The target was an arsenate reductase (glutaredoxin) from Actinomycetota. Its binding site was a surface of loops and short helical stretches rich in charged side chains. All structures and outcomes below were computed by a structure prediction model, and none was measured in a laboratory.

Target sequence: MDPVTVFHNPRCSKSRGALELLRARGIEPVVVEYLKDPLDRAGLERILGATGVAPAALVRNDGRFRELGLDRADCATREQVVGVLLAHPELMERPVVFVGERAVIARPPEKVAELLD

Starting binder, 89 residues: DKAAKEFKKEVKDFDDADDLEEIYNLLSKKLQKRLLRLVKKIAKKGPDKALDAVREFLREVAKENPENFKKIKDILEAFLKSAKKRASQ

The predicted pose of the binder on its target:
């Protein structure tokens, strides 16, 4: 069985939903609360590589982004995004779910099923 | 700025408040004001009293901001579900 990891925010309903879906299938993932145990550069690069998302999609454009005075124009490249998320882990999109080396941003949570085929 | 602070205040105690702030940031000023009124109505009177207003709001989003419509709809529906659970406790 390939290892399963969820990068989790307990205050996010979609993050909780991803855990529920995995557990309903009898899967107990490794749960990483990335706000308590922030990712390093390698971890962030692994997420970008495995999910294949455009780098900007990993950075949340929420009220905290605005409070920090950040500009979306500075969150376009892989290097820019890794730098932003090293400094501001709370801006990382969640949940990120890995099965082995494959990953998705599970928004909606049902996207975890794509990894379980 | 002042409007964004007011919106943050209205949503801060709900799960997914940051998702609501994200969709707020995607909207025109007109729709930002409507979303704020909608959130206040949900907070004061409960989500069931706001369903027609939610549908009308989403109709306007579909016309004005179709590329973000699905994201806004999904987040607002999750918010309504969360608000309903909170009200029943």
């Amino acid at each position: 069985m390939d290892p399963v990891t969820v990068f989790h925010n307990p205050r996010c309903s979609k993050s909780r939903g991803a855990l529920e879906l995995l557990r309903a299938r009898g899967i107990e993932p490794v749960v990483v609360e990335y706000l308590k145990d922030p990712l390093d550069r390698a971890g962030l690069e692994r997420i970008l590589g495995a999910t294949g998302v455009a780098p900007a999609a990993l950075v949340r454009n929420d009220g905290r982004f605005r409070e920090l005075g950040l500009d979306r124009a500075d969150c376009a490249t892989r290097e820019q995004v890794v730098g932003v998320l090293l400094a501001h882990p709370e801006l990382m999109e969640r949940p990120v779910v890995f099965v082995g080396e494959r990953a998705v941003i599970a928004r909606p949570p049902e996207k975890v099923a794509e990894l379980l085929d | 700025d002042k409007a964004a602070k007011e919106f943050k205040k209205e949503v801060k105690d709900f799960d997914d408040a940051d998702d609501l702030e994200e969709i707020y940031n995607l909207l025109s000023k007109k729709l930002q004001k409507r979303l704020l009124r909608l959130v206040k109505k949900i907070a004061k009177k409960g989500p069931d009293k706001a369903l027609d207003a939610v549908r009308e709001f989403l109709r306007e989003v579909a016309k004005e901001n179709p590329e973000n419509f699905k994201k806004i709809k999904d987040i607002l529906e999750a918010f309504l579900k969360s608000a309903k659970k909170r009200a029943s406790q």

The binder began with an acidic stretch against the target: Asp15 paired with target Arg16, Asp16 hydrogen-bonded to Ser13, and Asp18, Asp19 and Glu22 converged on Arg60. Each candidate was compared with the parent sequence, the best design up to that point. Throughout, mutated positions belong to the binder and their contact partners to the target.

Candidate 1 was A4Y+E22H+D74W+A78E. Glu22 had formed a salt bridge with target Arg60, while the other positions only grazed Arg66, Ser13 or Lys14. It came out behind in the prediction. No reliable binding mode emerged, possibly because histidine could not replace the negative charge facing Arg60.

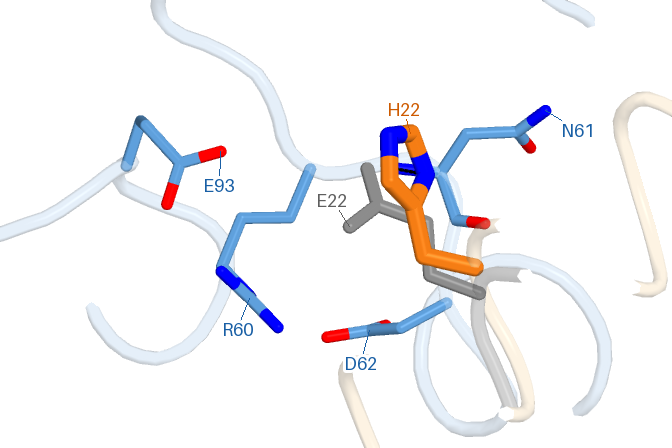
E22H beside target Arg60, Asn61, Asp62 and Glu93, with the old side chain gray, the new one orange and target residues blue. Here and below, any dashes link polar atoms that lie close in one sampled model; the text counts only contacts that most of the models share.

Candidate 2, A4E+D16N+D18V+D19W, altered Ala4 near Arg66, Asp16 on Ser13, and Asp18 and Asp19, which linked Arg60 to Arg94 and Arg107 respectively. The prediction put it far behind. Its placement was uncertain, as might be expected after removing carboxylates from a cluster of arginines.

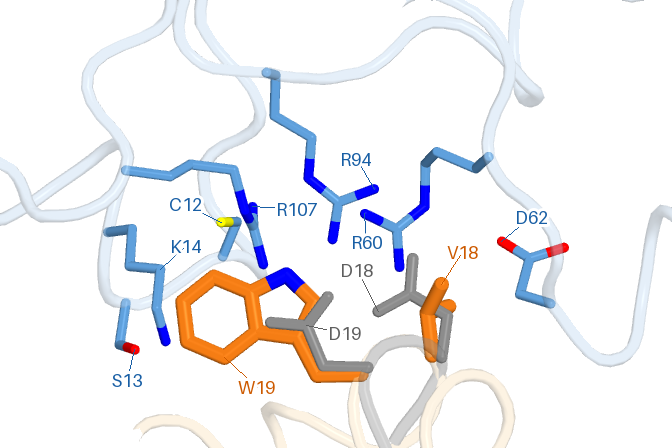
D19W and D18V, laid onto the parent's pose, near target Lys14, Arg60, Arg94 and Arg107.

In candidate 3, K8H+E22Y+Y24Q+A78E, Lys8 had paired with target Glu67 and Glu22 with Arg60; Ala78 had brushed Ser13 and Lys14, and Tyr24 had no regular partner. This variant also came out far behind. The model could not dock it convincingly, probably reflecting the loss of the charge pairs.

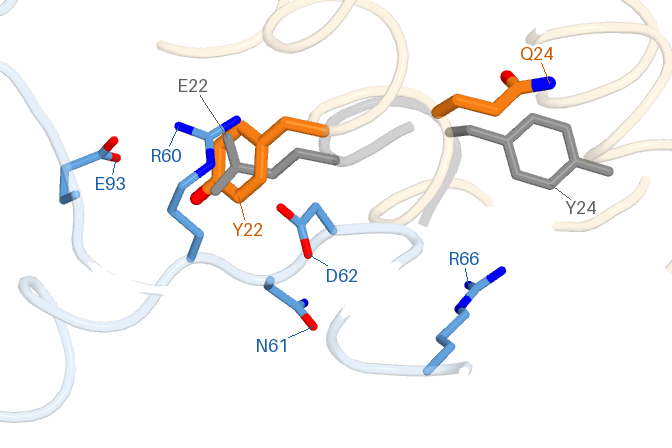
E22Y and Y24Q with target Arg60, Asn61, Asp62, Arg66 and Glu93.

Candidate 4 carried A3Q+A4W+I75T+A78D. Ala4 had only skimmed target Arg66, Ile75 and Ala78 had lightly touched Lys14, and Ala3 was free of the target. It came out ahead in the prediction and became the parent sequence. Trp4 lay against Gly63, Arg66 and Glu67 and hydrogen-bonded to Glu67, while Asp78 and the unchanged binder Asp16 gained salt bridges with Lys14. A broad ring suits the exposed backbone of a glycine and the long arm of an arginine, although the added charge pairing may also have contributed.

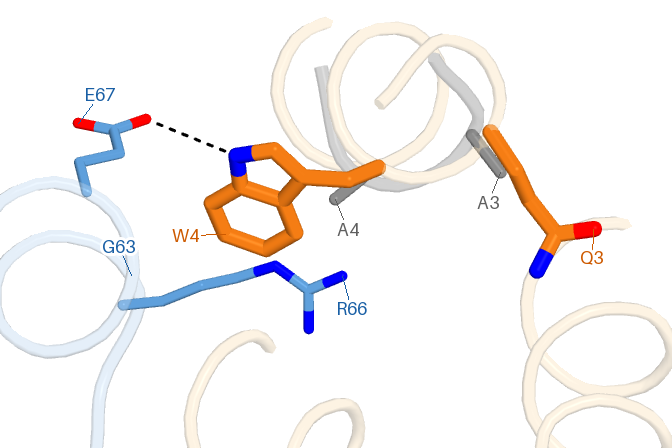
A4W and A3Q with target Gly63, Arg66 and Glu67.

Candidate 5, D15N+D18S+E22Y, replaced residues paired with target Arg16, Arg60 and Arg94. It finished far behind. No dependable pose remained, suggesting that neutral polar groups were poor substitutes for these acids.

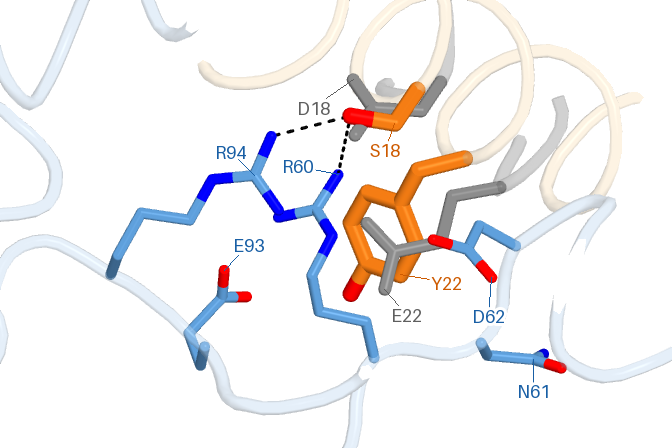
D18S and E22Y with target Arg60, Asn61, Asp62, Glu93 and Arg94.

Candidate 6, V54A+K73R+S88A, involved positions with no lasting target contact. It came out level with the parent and was not kept. The new residues likewise stayed off the interface.

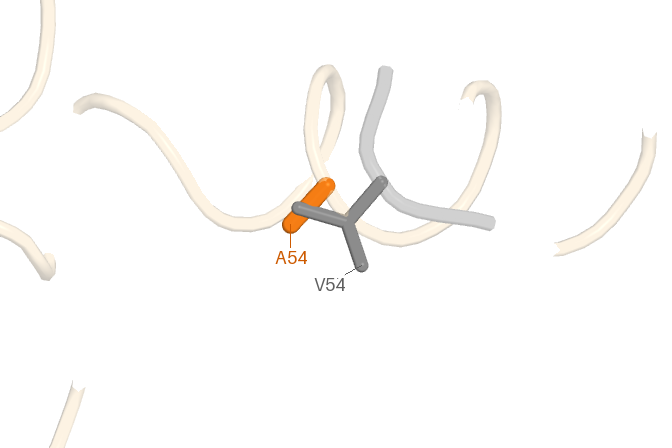
V54A, with no target residue close enough to draw.

Candidate 7 was D15Q+D18Y+D19Q+E22Y, at acids that had engaged target Lys14, Arg16, Arg60, Arg94 and Arg107. In the prediction it fell far behind. The binder moved to another surface, with Tyr18 on Phe7 and Val32, Tyr22 on Val30, and both glutamines hydrogen-bonded to Thr5. The acids had apparently helped select the original site.

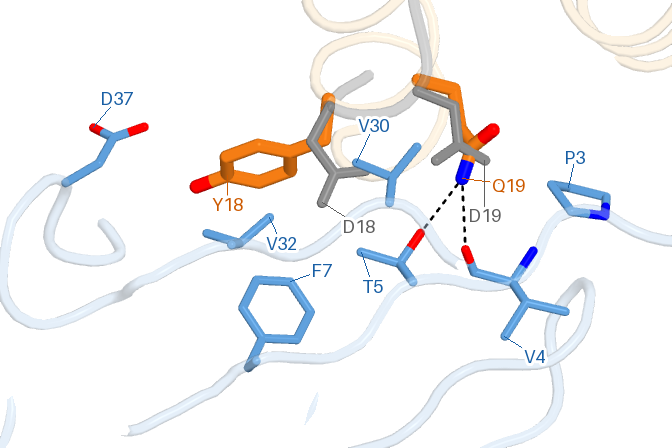
D18Y and D19Q, with the old binder laid onto the new pose, near target Thr5, Phe7, Val30 and Val32.

Candidate 8 combined W4K+E21D+L27S+E77K. Trp4 had covered target Gly63, Arg66 and Glu67, and Glu21 had rested on Asp62 and hydrogen-bonded to the Gly63 backbone; the others had no partners. The result was far behind the parent. Lys4 set a positive charge beside Arg66, and the shorter Asp21 scarcely reached the target, so repulsion and lost packing were both plausible causes.

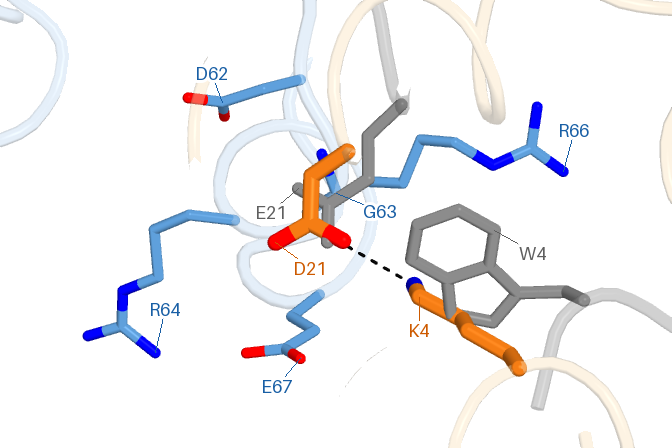
E21D and W4K with target Asp62, Gly63, Arg66 and Glu67.

In candidate 9, W4V+A50M+V61I+K73L, only Trp4 had touched the target, at Gly63, Arg66 and Glu67. It came out behind. Val4 reached Arg66 alone, and binder Asp16 and Glu21 lost their bonds to Lys14 and Gly63, although Asp78 gained one to Ser13. Valine was probably too small to fill the ring's place.

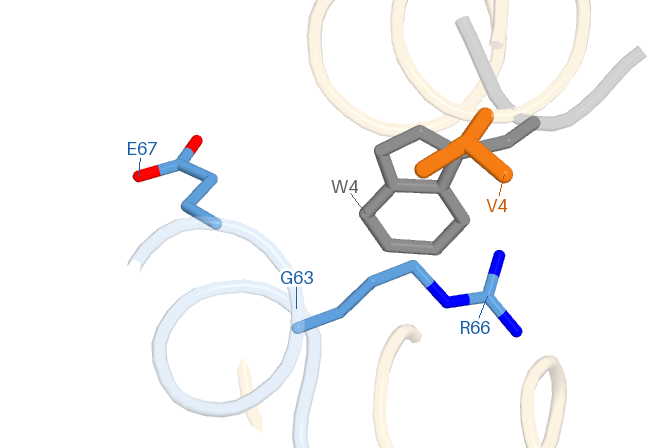
W4V with target Gly63, Arg66 and Glu67.

Candidate 10, K9R+F14Y+A17P, changed residues without persistent target contacts. The prediction placed it ahead, and it became the parent sequence. The replacements made no such contacts either, leaving the gain unexplained. Pro17 may have steadied the start of the binder's second helix, next to the acidic residues.

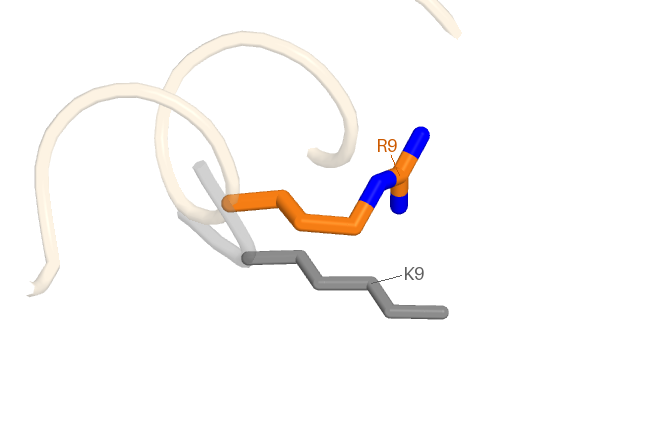
K9R, with no target residue within drawing range.

Candidate 11 was L26M+I42V+F69A+E77K. Leu26 had grazed target Asn61, and the rest had no regular partners. It came out ahead and was carried forward as the parent sequence. None of the new side chains consistently touched the target, so the contacts did not account for the result.

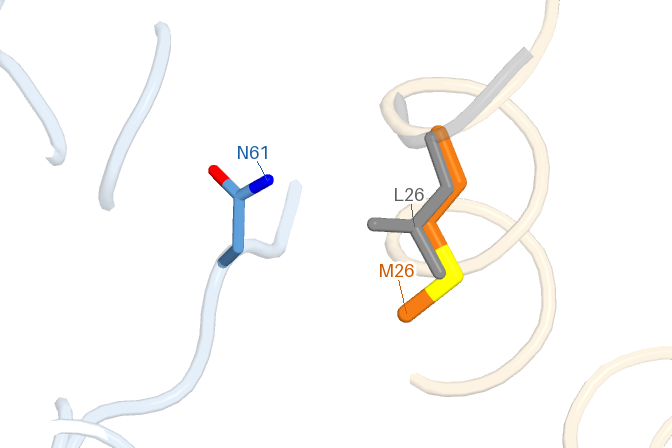
L26M with target Asn61.

Candidate 12 introduced D19E+E22L+N25Y+K71R. Asp19 had paired with target Lys14, Arg60 and Arg107, and Glu22 with Arg60. Asn25 had hydrogen-bonded to Arg66 and the backbone of Asn61 and Asp62, while Lys71 had brushed Glu93. It landed far behind in the prediction. No pose was well supported; leucine lacked the charge for Arg60, and tyrosine was probably too long to reproduce the asparagine's bonds.

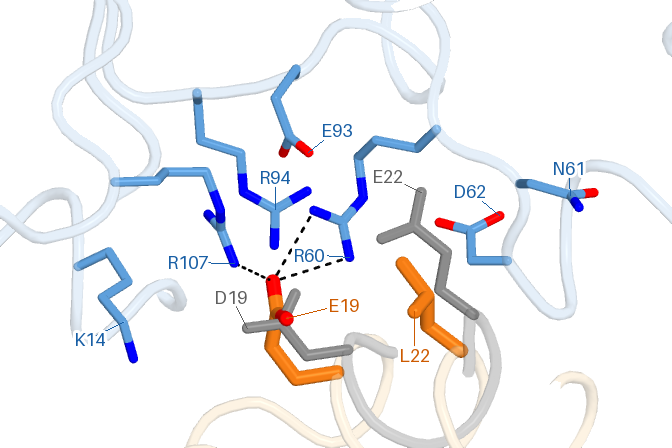
D19E and E22L with target Lys14, Arg60, Asn61, Asp62 and Arg107.

For candidate 13, W4V+E22D+S88K, Trp4 had lain on target Gly63 and Arg66, Glu22 had bonded to Arg60 and the Asn61 backbone, and Ser88 had no partner. It came out far behind. Val4 touched only Arg66, and binder Asp18 lost its backbone hydrogen bond to Arg60. Asp22 kept the charge but neither of the glutamate's bonds, and still sat near the like-charged Glu93, suggesting that length mattered too.

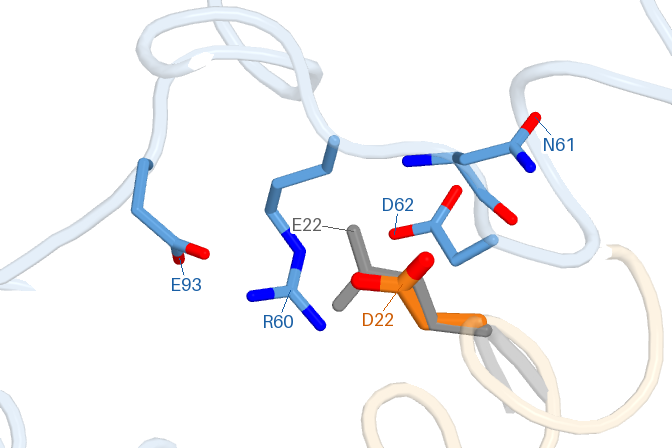
E22D with target Arg60, Asn61, Asp62 and Glu93.

Candidate 14, D16H+E21N+N25F, replaced Asp16 on target Ser13 and Lys14, along with Glu21 and Asn25, which hydrogen-bonded to the backbone from Asn61 to Gly63. The model ranked it far behind. It found no settled arrangement, plausibly because polar anchors on both sides of Arg60 were disturbed together.

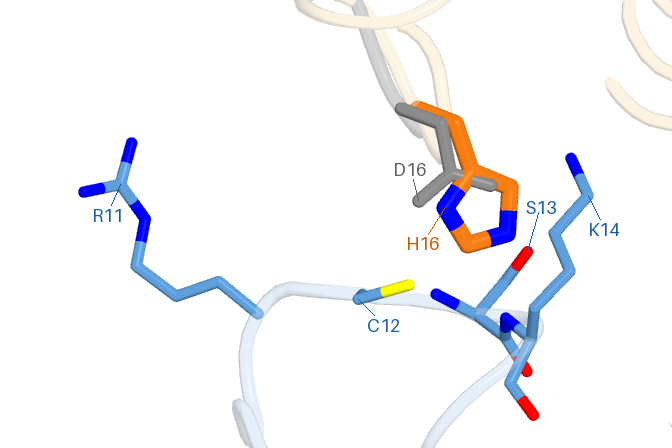
D16H, laid onto the parent's pose, with target Arg11, Cys12, Ser13 and Lys14.

Candidate 15, R37K+N65D+K73R, altered positions away from the interface. It came out neither ahead nor behind, and the parent was retained. No new target contacts appeared at these positions.

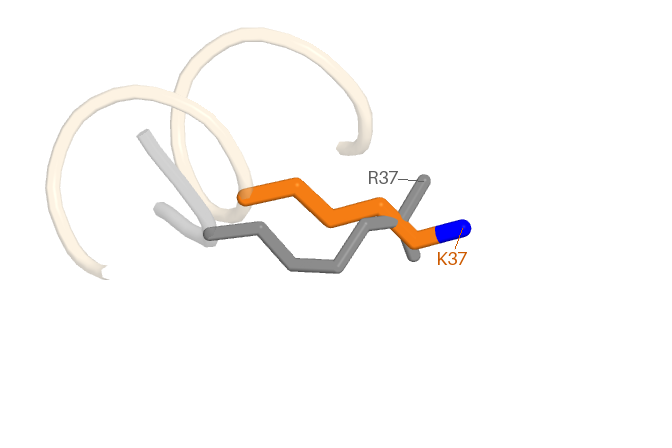
R37K, with no target residue near enough to show.

Candidate 16 was W4V+L35F+K41S+K49E, of which only Trp4 had met the target, at Gly63 and Arg66. It ended far behind in the prediction. Val4 again missed Gly63, and binder Asp18 again lost its backbone bond to Arg60. The recurrence with different companion mutations implicated W4V.

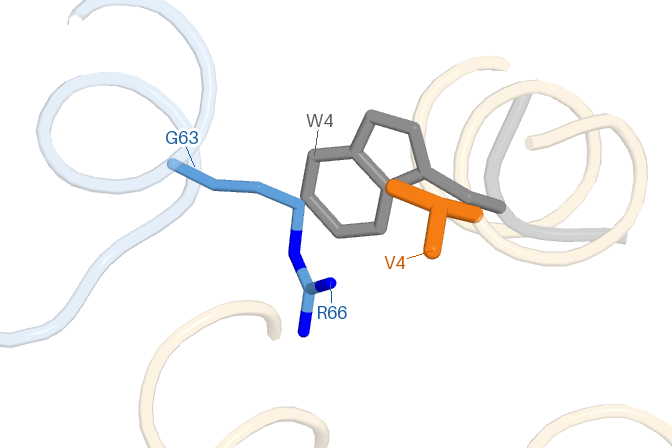
W4V with target Gly63 and Arg66.

Candidate 17, K8T+D19I+E22R+N25V, changed the binder's partners for target Glu67, Lys14, Arg60, Arg107 and the Asn61 backbone. It came out far behind. Its position could not be assigned reliably; besides removing salt bridges, it would have put an arginine opposite Arg60.

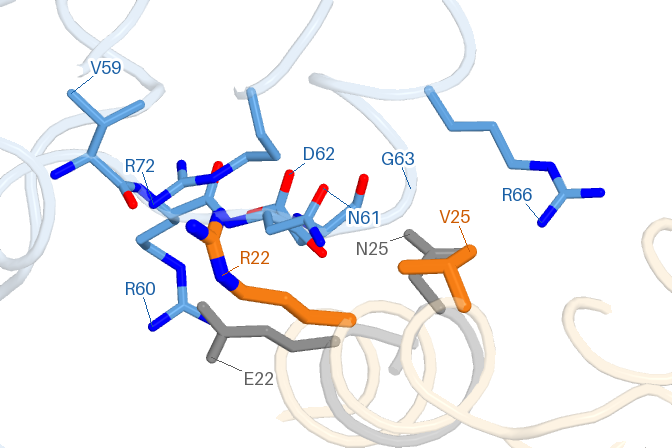
E22R and N25V, laid onto the parent's pose, with target Arg60, Asn61, Asp62 and Arg66.

In candidate 18, D15F+D16L+E22P, Asp15 had by then only grazed target Arg16, whereas Asp16 held Ser13 and Lys14 and Glu22 held Arg60. The prediction left it far behind. No credible complex formed in the model. Nonpolar side chains could not supply those bonds, and proline may have distorted the helix.

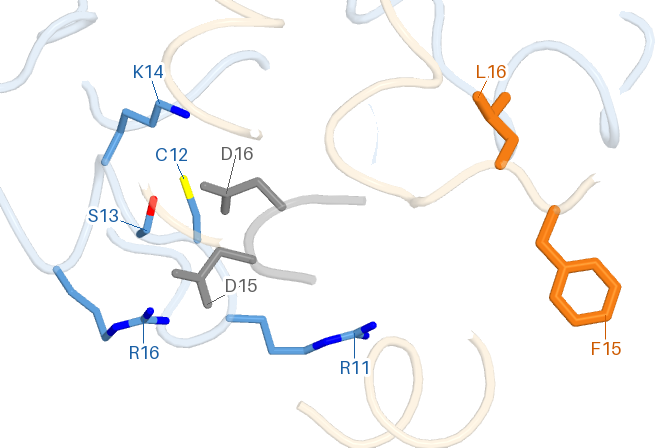
D16L and D15F, laid onto the parent's pose, with target Ser13, Lys14 and Arg16.

Candidate 19, K8M+D16W+E21K, replaced Lys8 opposite target Glu67, Asp16 on Ser13 and Lys14, and Glu21 on Asp62 and Gly63. It came out far behind. The pose was again unresolved, consistent with lost charge pairs and a bulky ring at a small polar site.

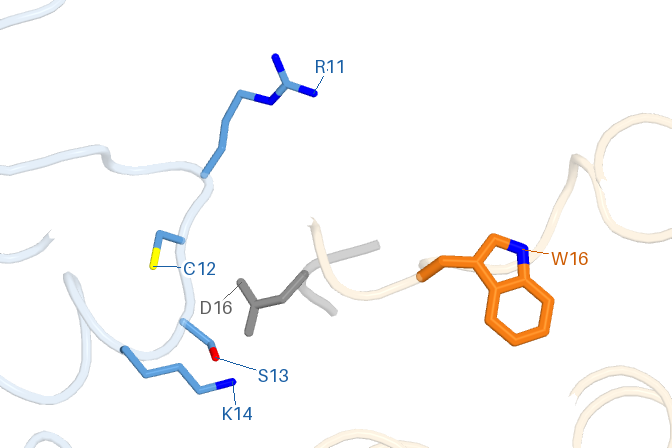
D16W, laid onto the parent's pose, with target Arg11, Cys12, Ser13 and Lys14.

The best design overall was candidate 11, which also carried the mutations of candidates 4 and 10. It came out far ahead of the starting binder in the prediction, with a confidently modelled interface.

Final sequence: DKQWKEFKREVKDYDDPDDLEEIYNMLSKKLQKRLLRLVKKVAKKGPDKALDAVREFLREVAKENPENAKKIKDTLKDFLKSAKKRASQ

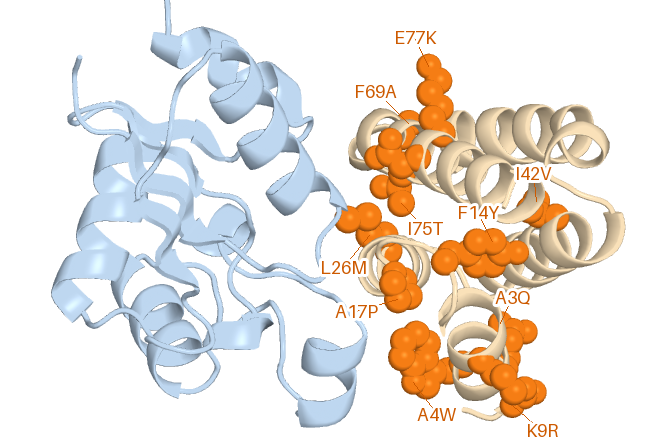
The final complex, with the target pale blue, the binder pale orange and side chains that differ from the start as orange spheres.

The predictions favored an acidic binder core facing the target's basic residues: Asp18, Asp19 and Glu22 around Arg60, with Asp18 also reaching Arg94, Asp19 reaching Arg107 and Lys14, and Asp16 and Asp78 securing Lys14. Asp16 additionally bonded to Ser13, while Glu21 and Asn25 supplied polar groups for the target backbone from Asn61 to Gly63. At the edge, the preferred residues were a large aromatic, Trp4, over Gly63 and Arg66, and a positive Lys8 opposite Glu67. Designs fared worse when they neutralized or reversed the core acids, shortened Glu21 or Glu22, or put a small or positive side chain in place of Trp4. Because mutations always came in groups, these preferences rest on recurring patterns and do not establish the effect of any single mutation.